Biochemist: What surface does this minibinder cover on its target, an SGNH hydrolase-type esterase domain-containing protein from Actinomycetes?

Structural biologist: A patch of loops and helices, where aromatic side chains lie among arginines and acidic residues. Every structure and binding outcome here is computed, with nothing measured.

Biochemist: The target sequence is MSESTDPYVLSPTEGGRLLTGAPWTRLAIVGDSVAEGVTEPYAGYGLGAWYDLVVPALRTVRPELVHVNLGRRNLLTAEVRESQLQAALDFEPDLVVAFCGGNDAFRREFDPDAVEEQLTALFEPLSATGATLVTSGFFDIVGNPHFDPRYREVARERLAAISVRMQAVSERLKAVYLDMQSHPTSREASIWSGDGVHLNARGQAVLGTEVVRALADRLGDPVR

The starting binder is MTREERRKELMKEEEYLMKMMRRFEEEYDDDDDGGDDDDDDDLFMVILRQMLRQVKKLMKELNE

Here is the predicted structure of the unmutated complex.
Amino acid sequence: MSESTDPYVLSPTEGGRLLTGAPWTRLAIVGDSVAEGVTEPYAGYGLGAWYDLVVPALRTVRPELVHVNLGRRNLLTAEVRESQLQAALDFEPDLVVAFCGGNDAFRREFDPDAVEEQLTALFEPLSATGATLVTSGFFDIVGNPHFDPRYREVARERLAAISVRMQAVSERLKAVYLDMQSHPTSREASIWSGDGVHLNARGQAVLGTEVVRALADRLGDPVR
Amino acid sequence: MTREERRKELMKEEEYLMKMMRRFEEEYDDDDDGGDDDDDDDLFMVILRQMLRQVKKLMKELNE
Repeated sequence: MSESTDPYVLSPTEGGRLLTGAPWTRLAIVGDSVAEGVTEPYAGYGLGAWYDLVVPALRTVRPELVHVNLGRRNLLTAEVRESQLQAALDFEPDLVVAFCGGNDAFRREFDPDAVEEQLTALFEPLSATGATLVTSGFFDIVGNPHFDPRYREVARERLAAISVRMQAVSERLKAVYLDMQSHPTSREASIWSGDGVHLNARGQAVLGTEVVRALADRLGDPVR
Repeated sequence: MTREERRKELMKEEEYLMKMMRRFEEEYDDDDDGGDDDDDDDLFMVILRQMLRQVKKLMKELNE
């Protein structure tokens, strides 16, 4: 399987076509290593991050699109809020992609209700600007052959606990929520970097595809 | 990306990960009084060790 034959990856042309009529001209990306696009090469796929599909697709429709990526690896949700929220607001985005929360699952002092409070504190101000907010749950780490098997089920349970809360906060704010845990590739080994944590180039392309598809669905909603 | 640019990125990542691991080991020393194996670590240290192993593997592959 390769990028051009992968049923879960959009071609560059398809991405642009799906976003016909998109209004977004100012994209801010906030979050952790997922937002930053930390990745690893995978045979048959171009090396890139999820936004390397999303940004060109948006620019096909709105060539004037500007964007900023504030994403930084290894941040907890509270640290994303403390270090990135004001800069994101100052950019005056009409589209925000906020990918975070996974690192919170890995701390000894894991409290999913506290994570929900921090997600709310991050997402509410971004949503209150009127920007379209995109958020995501996590791919299912049980399918990750590179994650330490001694801790895989604990990590899965914690990531699921955050994903449930991420979805609830996102729905309350009418954000575009990506349910990546349910995605068909979520249990496939071929989306994971050898570090057992990050998506490889295929996983990045899948995530970028789902961002584009979800934005396209938002545009097609007649109640908007 | 050139081979040398990739090597420089991996070296920076290795340095960063080692700095993070040292910092978290210092933060949790009082909680790790029972032994010297990695079963006593929180998941974040497990993650950092996995990432470091991968960076070292990739750097070795660049030299082949």

How do they meet?

Structural biologist: The binder's first helix forms salt bridges with the target's Arg73, Arg107 and Arg108. Its second runs from the target's Phe106, Phe147 and Tyr151 to Asp195 and Glu40. Each trial is compared with the template, the best design so far.

Biochemist: The first trial gives the binder tyrosine in place of Phe24, asparagine in place of Leu43, glutamate in place of Gln50 and histidine in place of Gln54. What happens?

Structural biologist: It comes out far behind in the prediction, with no reliable pose. In the template, Leu43 rests against the target's Phe106, Tyr151 and Ala155, and Gln50 hydrogen-bonds to the backbone of the target's Asp148 and Asp195. Lost hydrophobic packing or a negative charge near those aspartates could hurt, but no mutation is isolated.

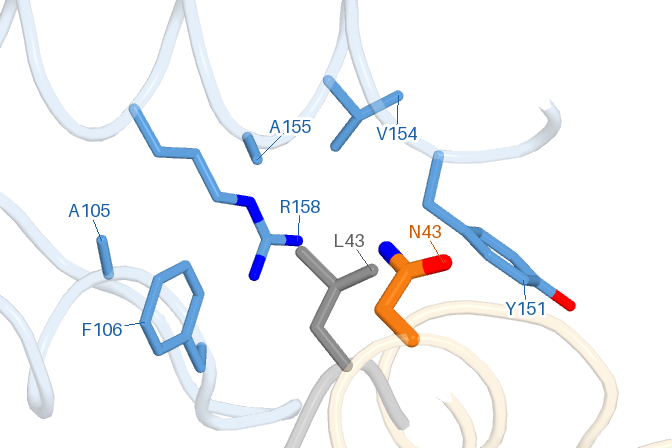
Asparagine in place of Leu43, overlaid on the template's pose near Phe106 and Tyr151, with old side chains gray, new ones orange and target residues blue. Throughout, dashed lines are the polar contacts of just the one model drawn; only those that persist from model to model count as bonds in the text.

Biochemist: And histidine in place of Gln54 alone?

Structural biologist: Predicted affinity is higher, and this becomes the template. Like glutamine, this second-helix histidine hydrogen-bonds to the target's Glu40 and lies against Gly194 and Asp195. It adds packing against Glu40 and a hydrogen bond to Gly194's backbone, so its polar ring probably fits these loops more snugly.

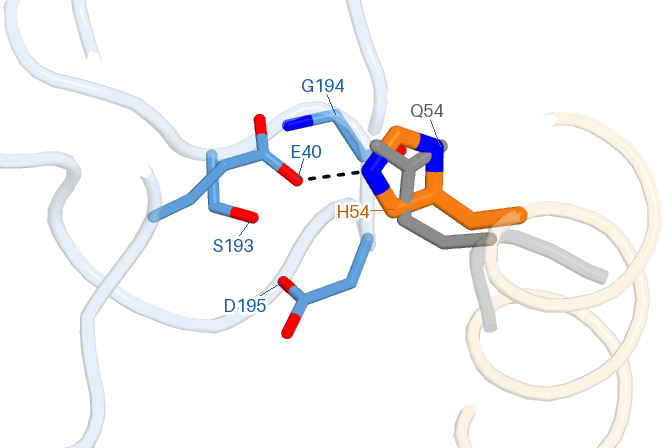
Histidine in place of Gln54, with the target's Glu40, Gly194 and Asp195.

Biochemist: What about isoleucine in place of Asp39 and asparagine in place of Asp40, early in the second helix?

Structural biologist: The pair comes out ahead in the prediction and is carried forward. The aspartates only grazed the target's Tyr151 and Arg158, and their replacements make little contact either. The binder's Asp41 gains a hydrogen bond to Tyr151, while other contacts come and go. Thinning a crowded acidic stretch may help, but the contacts don't settle it.

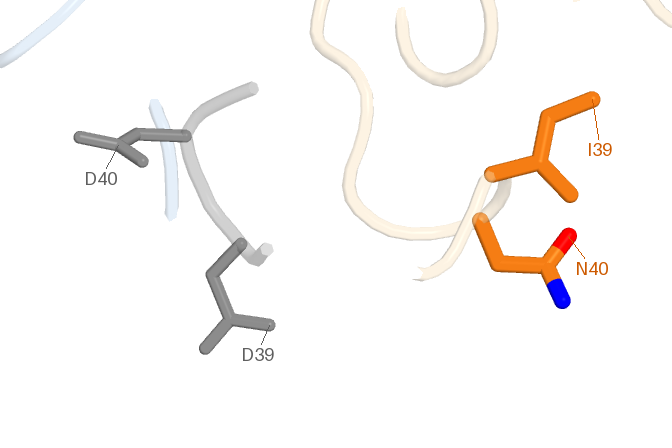
Isoleucine in place of Asp39 and asparagine in place of Asp40, with the old binder overlaid on the new pose.

Biochemist: Suppose we put tryptophan in place of Tyr16, serine in place of Tyr28, serine in place of Asp42 and tyrosine in place of Leu58?

Structural biologist: That is a much poorer predicted binder, so the template stays. On the first helix, position 16 shifts from the target's Arg73 to Asn74, and position 28 gives up its packing against Arg108. The other two positions had little contact to lose. The binder's Asp41 also loses its bond to Tyr151, and the blame can't be divided.

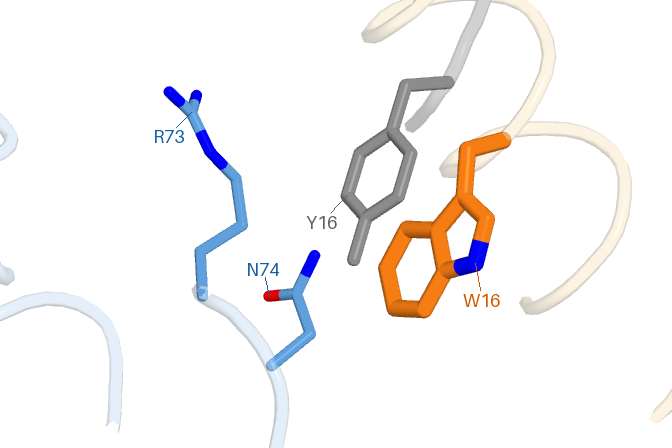
Tryptophan in place of Tyr16, with the target's Arg73 and Asn74.

Biochemist: How about threonine in place of Asp42, proline in place of Phe44, valine in place of Ile47 and arginine in place of Met51?

Structural biologist: By the model, this is more likely to bind, and it becomes the template. Thr42, unlike the aspartate, packs against and hydrogen-bonds to the target's Tyr151. Pro44 trades a backbone hydrogen bond with Phe106 for packing against Phe106, Arg107 and Arg108. Val47 keeps the target's Phe106 and Phe147 but loses Val197. Arg51 retains methionine's contacts with Asp195 and Val197 and adds a hydrogen bond to Asn74. The credit belongs to this second-helix set as a whole.

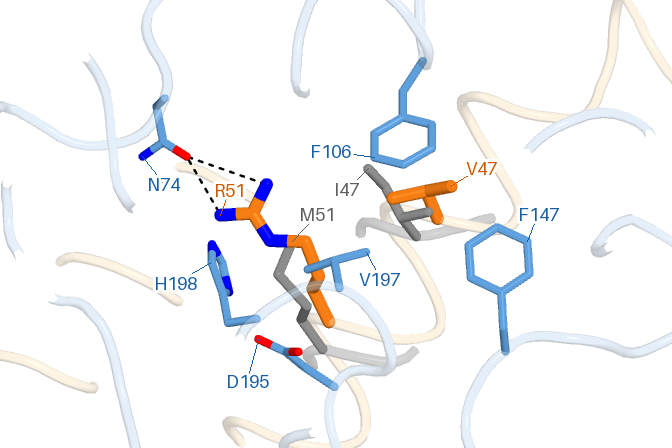
Arginine in place of Met51 and valine in place of Ile47, with the target's Asn74, Phe106, Phe147, Asp195 and Val197.

Biochemist: And leucine in place of Tyr16, with phenylalanine in place of Leu58?

Structural biologist: Predicted affinity is lower. Tyr16 rested against the target's Asn74, which leucine hardly reaches, while Phe58 packs against the target's Glu40 where leucine only brushed it. Tyrosine may suit position 16 best, though neither replacement there comes alone.

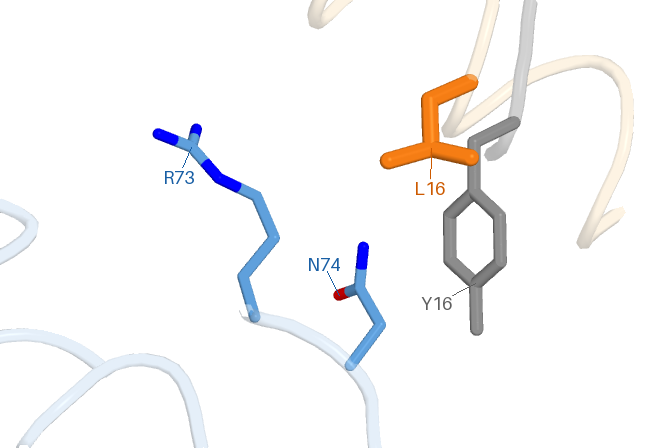
Leucine in place of Tyr16, with the target's Arg73 and Asn74.

Biochemist: What does methionine in place of Gln50 do?

Structural biologist: It comes out level in the prediction, so the template stands. Glutamine's two hydrogen bonds to the target's backbone go, but methionine keeps the Phe147 contact and adds Asp148 and Gly196. Packing may make up for the lost bonds.

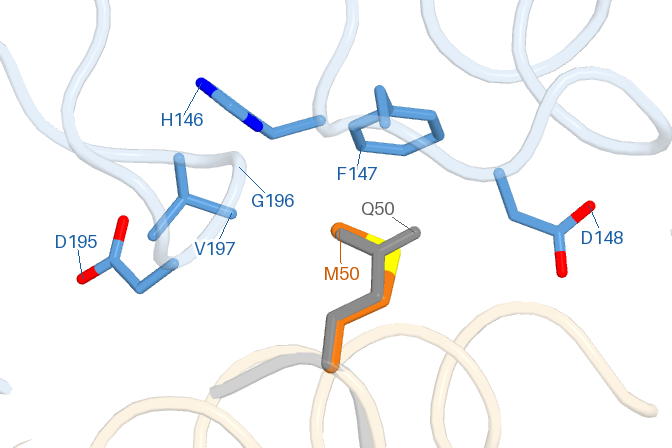
Methionine in place of Gln50, with the target's Phe147, Asp148 and Gly196.

Biochemist: Tyrosine in place of Arg51?

Structural biologist: The model makes that less likely to bind. Tyrosine lies against the target's Asp195 and His198, losing the Asn74 hydrogen bond and the Val197 contact. The binder's Gln50 also loses its bond to Asp195. A flexible, positive side chain with a polar tip seems to suit this spot better than a stiff ring.

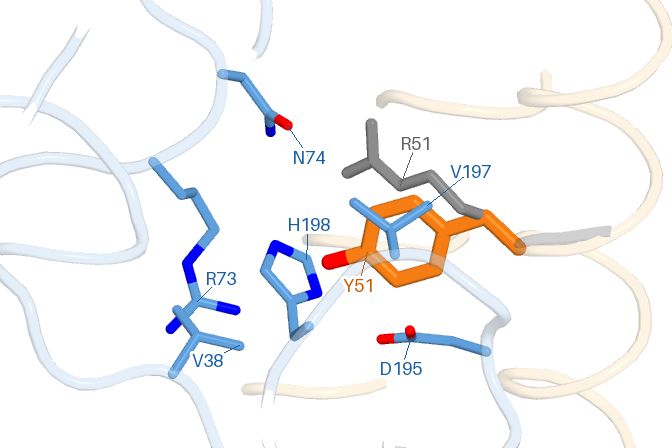
Tyrosine in place of Arg51, with the target's Asn74, Asp195, Val197 and His198.

Biochemist: And tyrosine in place of Phe24, by itself?

Structural biologist: Predicted affinity is about the same. This first-helix phenylalanine lay against the target's Arg108, whereas tyrosine only skims Phe106, Arg107 and Arg108. That packing appears to contribute little.

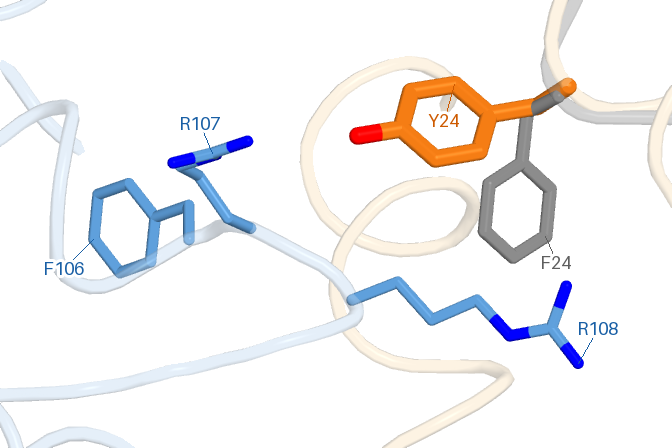
Tyrosine in place of Phe24, with the target's Phe106, Arg107 and Arg108.

Biochemist: What of serine in place of Asp31 and glycine in place of Val46?

Structural biologist: Together they give neither a better nor a poorer predicted binder. Ser31, on the first helix, gives up a salt bridge to the target's Arg108. Gly46, on the second, loses valine's packing against the target's Asp148 and Tyr151. Neither interaction seems essential.

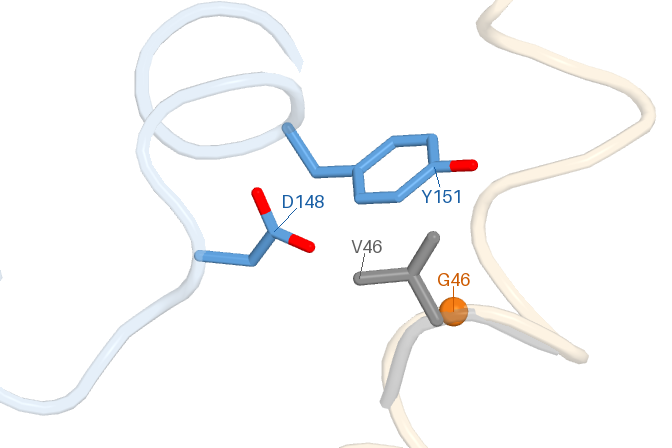
Glycine in place of Val46, with the target's Asp148 and Tyr151.

Biochemist: Leucine in place of Met59?

Structural biologist: The prediction is essentially unchanged. Late in the second helix, neither side chain holds a lasting contact with the target, which probably explains why.

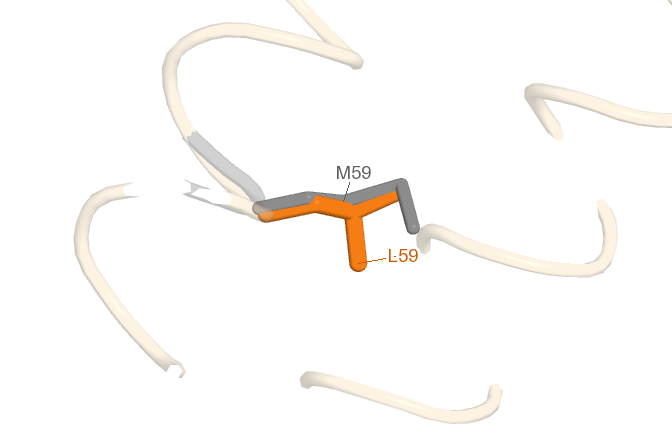
Leucine in place of Met59, with no target residue close enough to draw.

Biochemist: How does methionine in place of Val46 fare?

Structural biologist: It is about as likely to bind, by the model. The longer side chain keeps the target's Asp148 and Tyr151 and also reaches Phe147, without evident benefit.

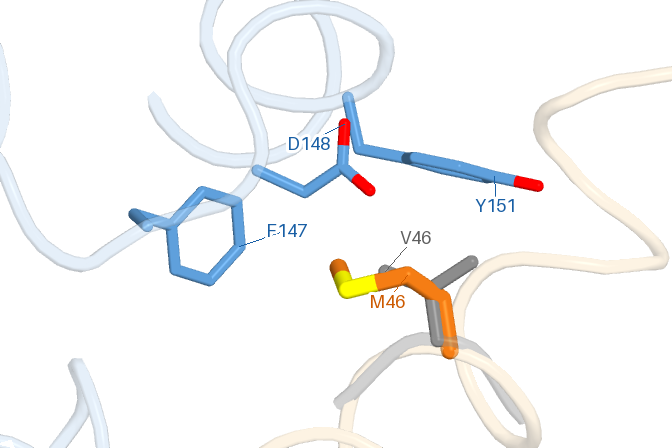
Methionine in place of Val46, with the target's Phe147, Asp148 and Tyr151.

Biochemist: And alanine in place of Phe24?

Structural biologist: Predicted affinity holds about steady. The binder's positions 24 and 28 both stop packing against the target's Arg108, while its Glu27 gains a backbone hydrogen bond there. A ring at 24 looks dispensable.

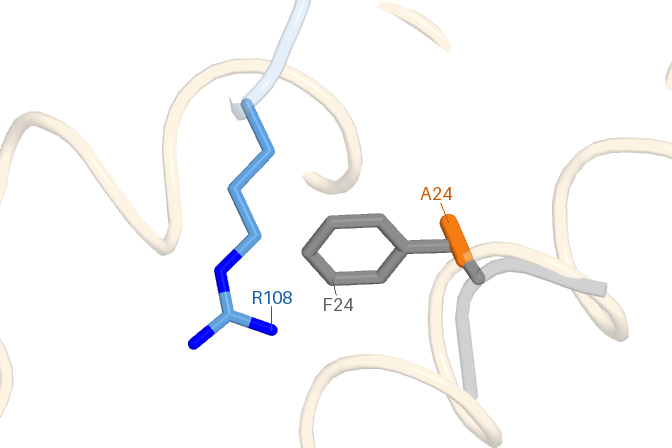
Alanine in place of Phe24, with the target's Arg108.

Biochemist: Phenylalanine in place of Val46?

Structural biologist: That draws level with the template in the prediction. The ring adds the target's Phe147 to valine's contacts, while the binder's Gln50 loses Phe147 and its bond to Asp148, and packs against Asp195. Position 46 seems indifferent to size.

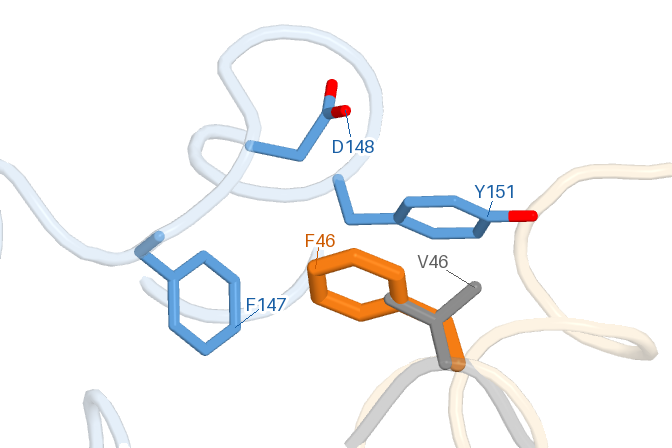
Phenylalanine in place of Val46, with the target's Phe147, Asp148 and Tyr151.

Biochemist: What about valine in place of Leu43?

Structural biologist: It falls behind in the prediction. Leucine nestles among the target's Phe106, Phe147, Tyr151 and Arg158, whereas valine packs against only Tyr151 and Val154. The binder's Asn40 and Thr42 also lose their hydrogen bonds to Arg158 and Tyr151. Being hydrophobic is apparently not enough here without leucine's reach.

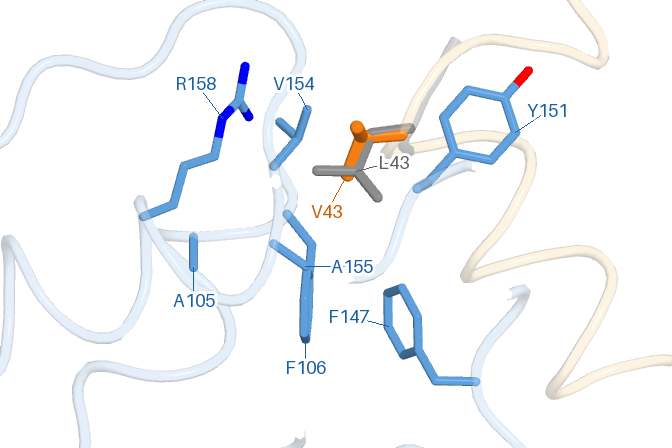
Valine in place of Leu43, with the target's Phe106, Phe147, Tyr151, Val154 and Arg158.

Biochemist: And glutamine in place of Glu27, methionine in place of Ile39, threonine in place of Asp41 and threonine in place of Gln50?

Structural biologist: Predicted affinity is much the same. Gln27 gains a backbone hydrogen bond with the target's Arg108, and Met39 adds the target's Arg150 to isoleucine's contacts with Tyr151 and Val154. Thr41 loses a salt bridge to Arg108, and Thr50 loses glutamine's hydrogen bonds and Phe147 packing. Gains and losses may cancel, or all be minor.

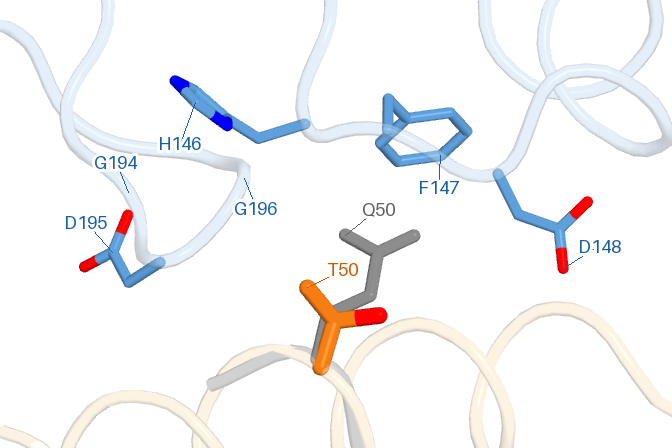
Threonine in place of Gln50, with the target's Phe147, Asp148 and Asp195.

Biochemist: Which design is best overall?

Structural biologist: The template from the fifth trial, a far better predicted binder than the start, with a confidently modelled interface. It carries Ile39, Asn40, Thr42, Pro44, Val47, Arg51 and His54, and reads MTREERRKELMKEEEYLMKMMRRFEEEYDDDDDGGDDDINDTLPMVVLRQRLRHVKKLMKELNE

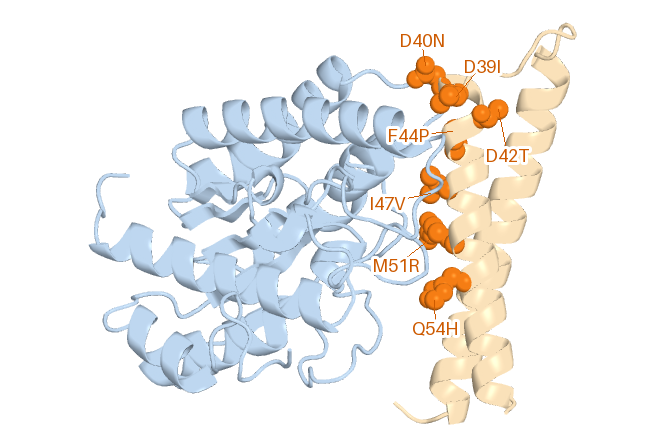
The final complex, with the target pale blue, the binder pale orange and side chains changed from the start as orange spheres.

Biochemist: So what does this target want from a binder?

Structural biologist: The predictions favor an interface carried by the binder's second helix. Single mutations support leucine at 43 in the target's aromatic cluster, arginine at 51 reaching Asn74 beside Asp195, and histidine at 54 bonding to Glu40. Ile39, Asn40, Thr42, Pro44 and Val47 line that aromatic region with uncharged side chains, but are supported only in groups, as is keeping Tyr16 against Asn74.

Positions 24, 46 and 59 tolerate change, methionine can stand in at 50, and individual salt bridges to the target's Arg108 look optional. The predictions argue against shortening Leu43 or putting tyrosine at 51 and, less certainly, against a polar residue at 43, an acid at 50, or replacing Tyr16.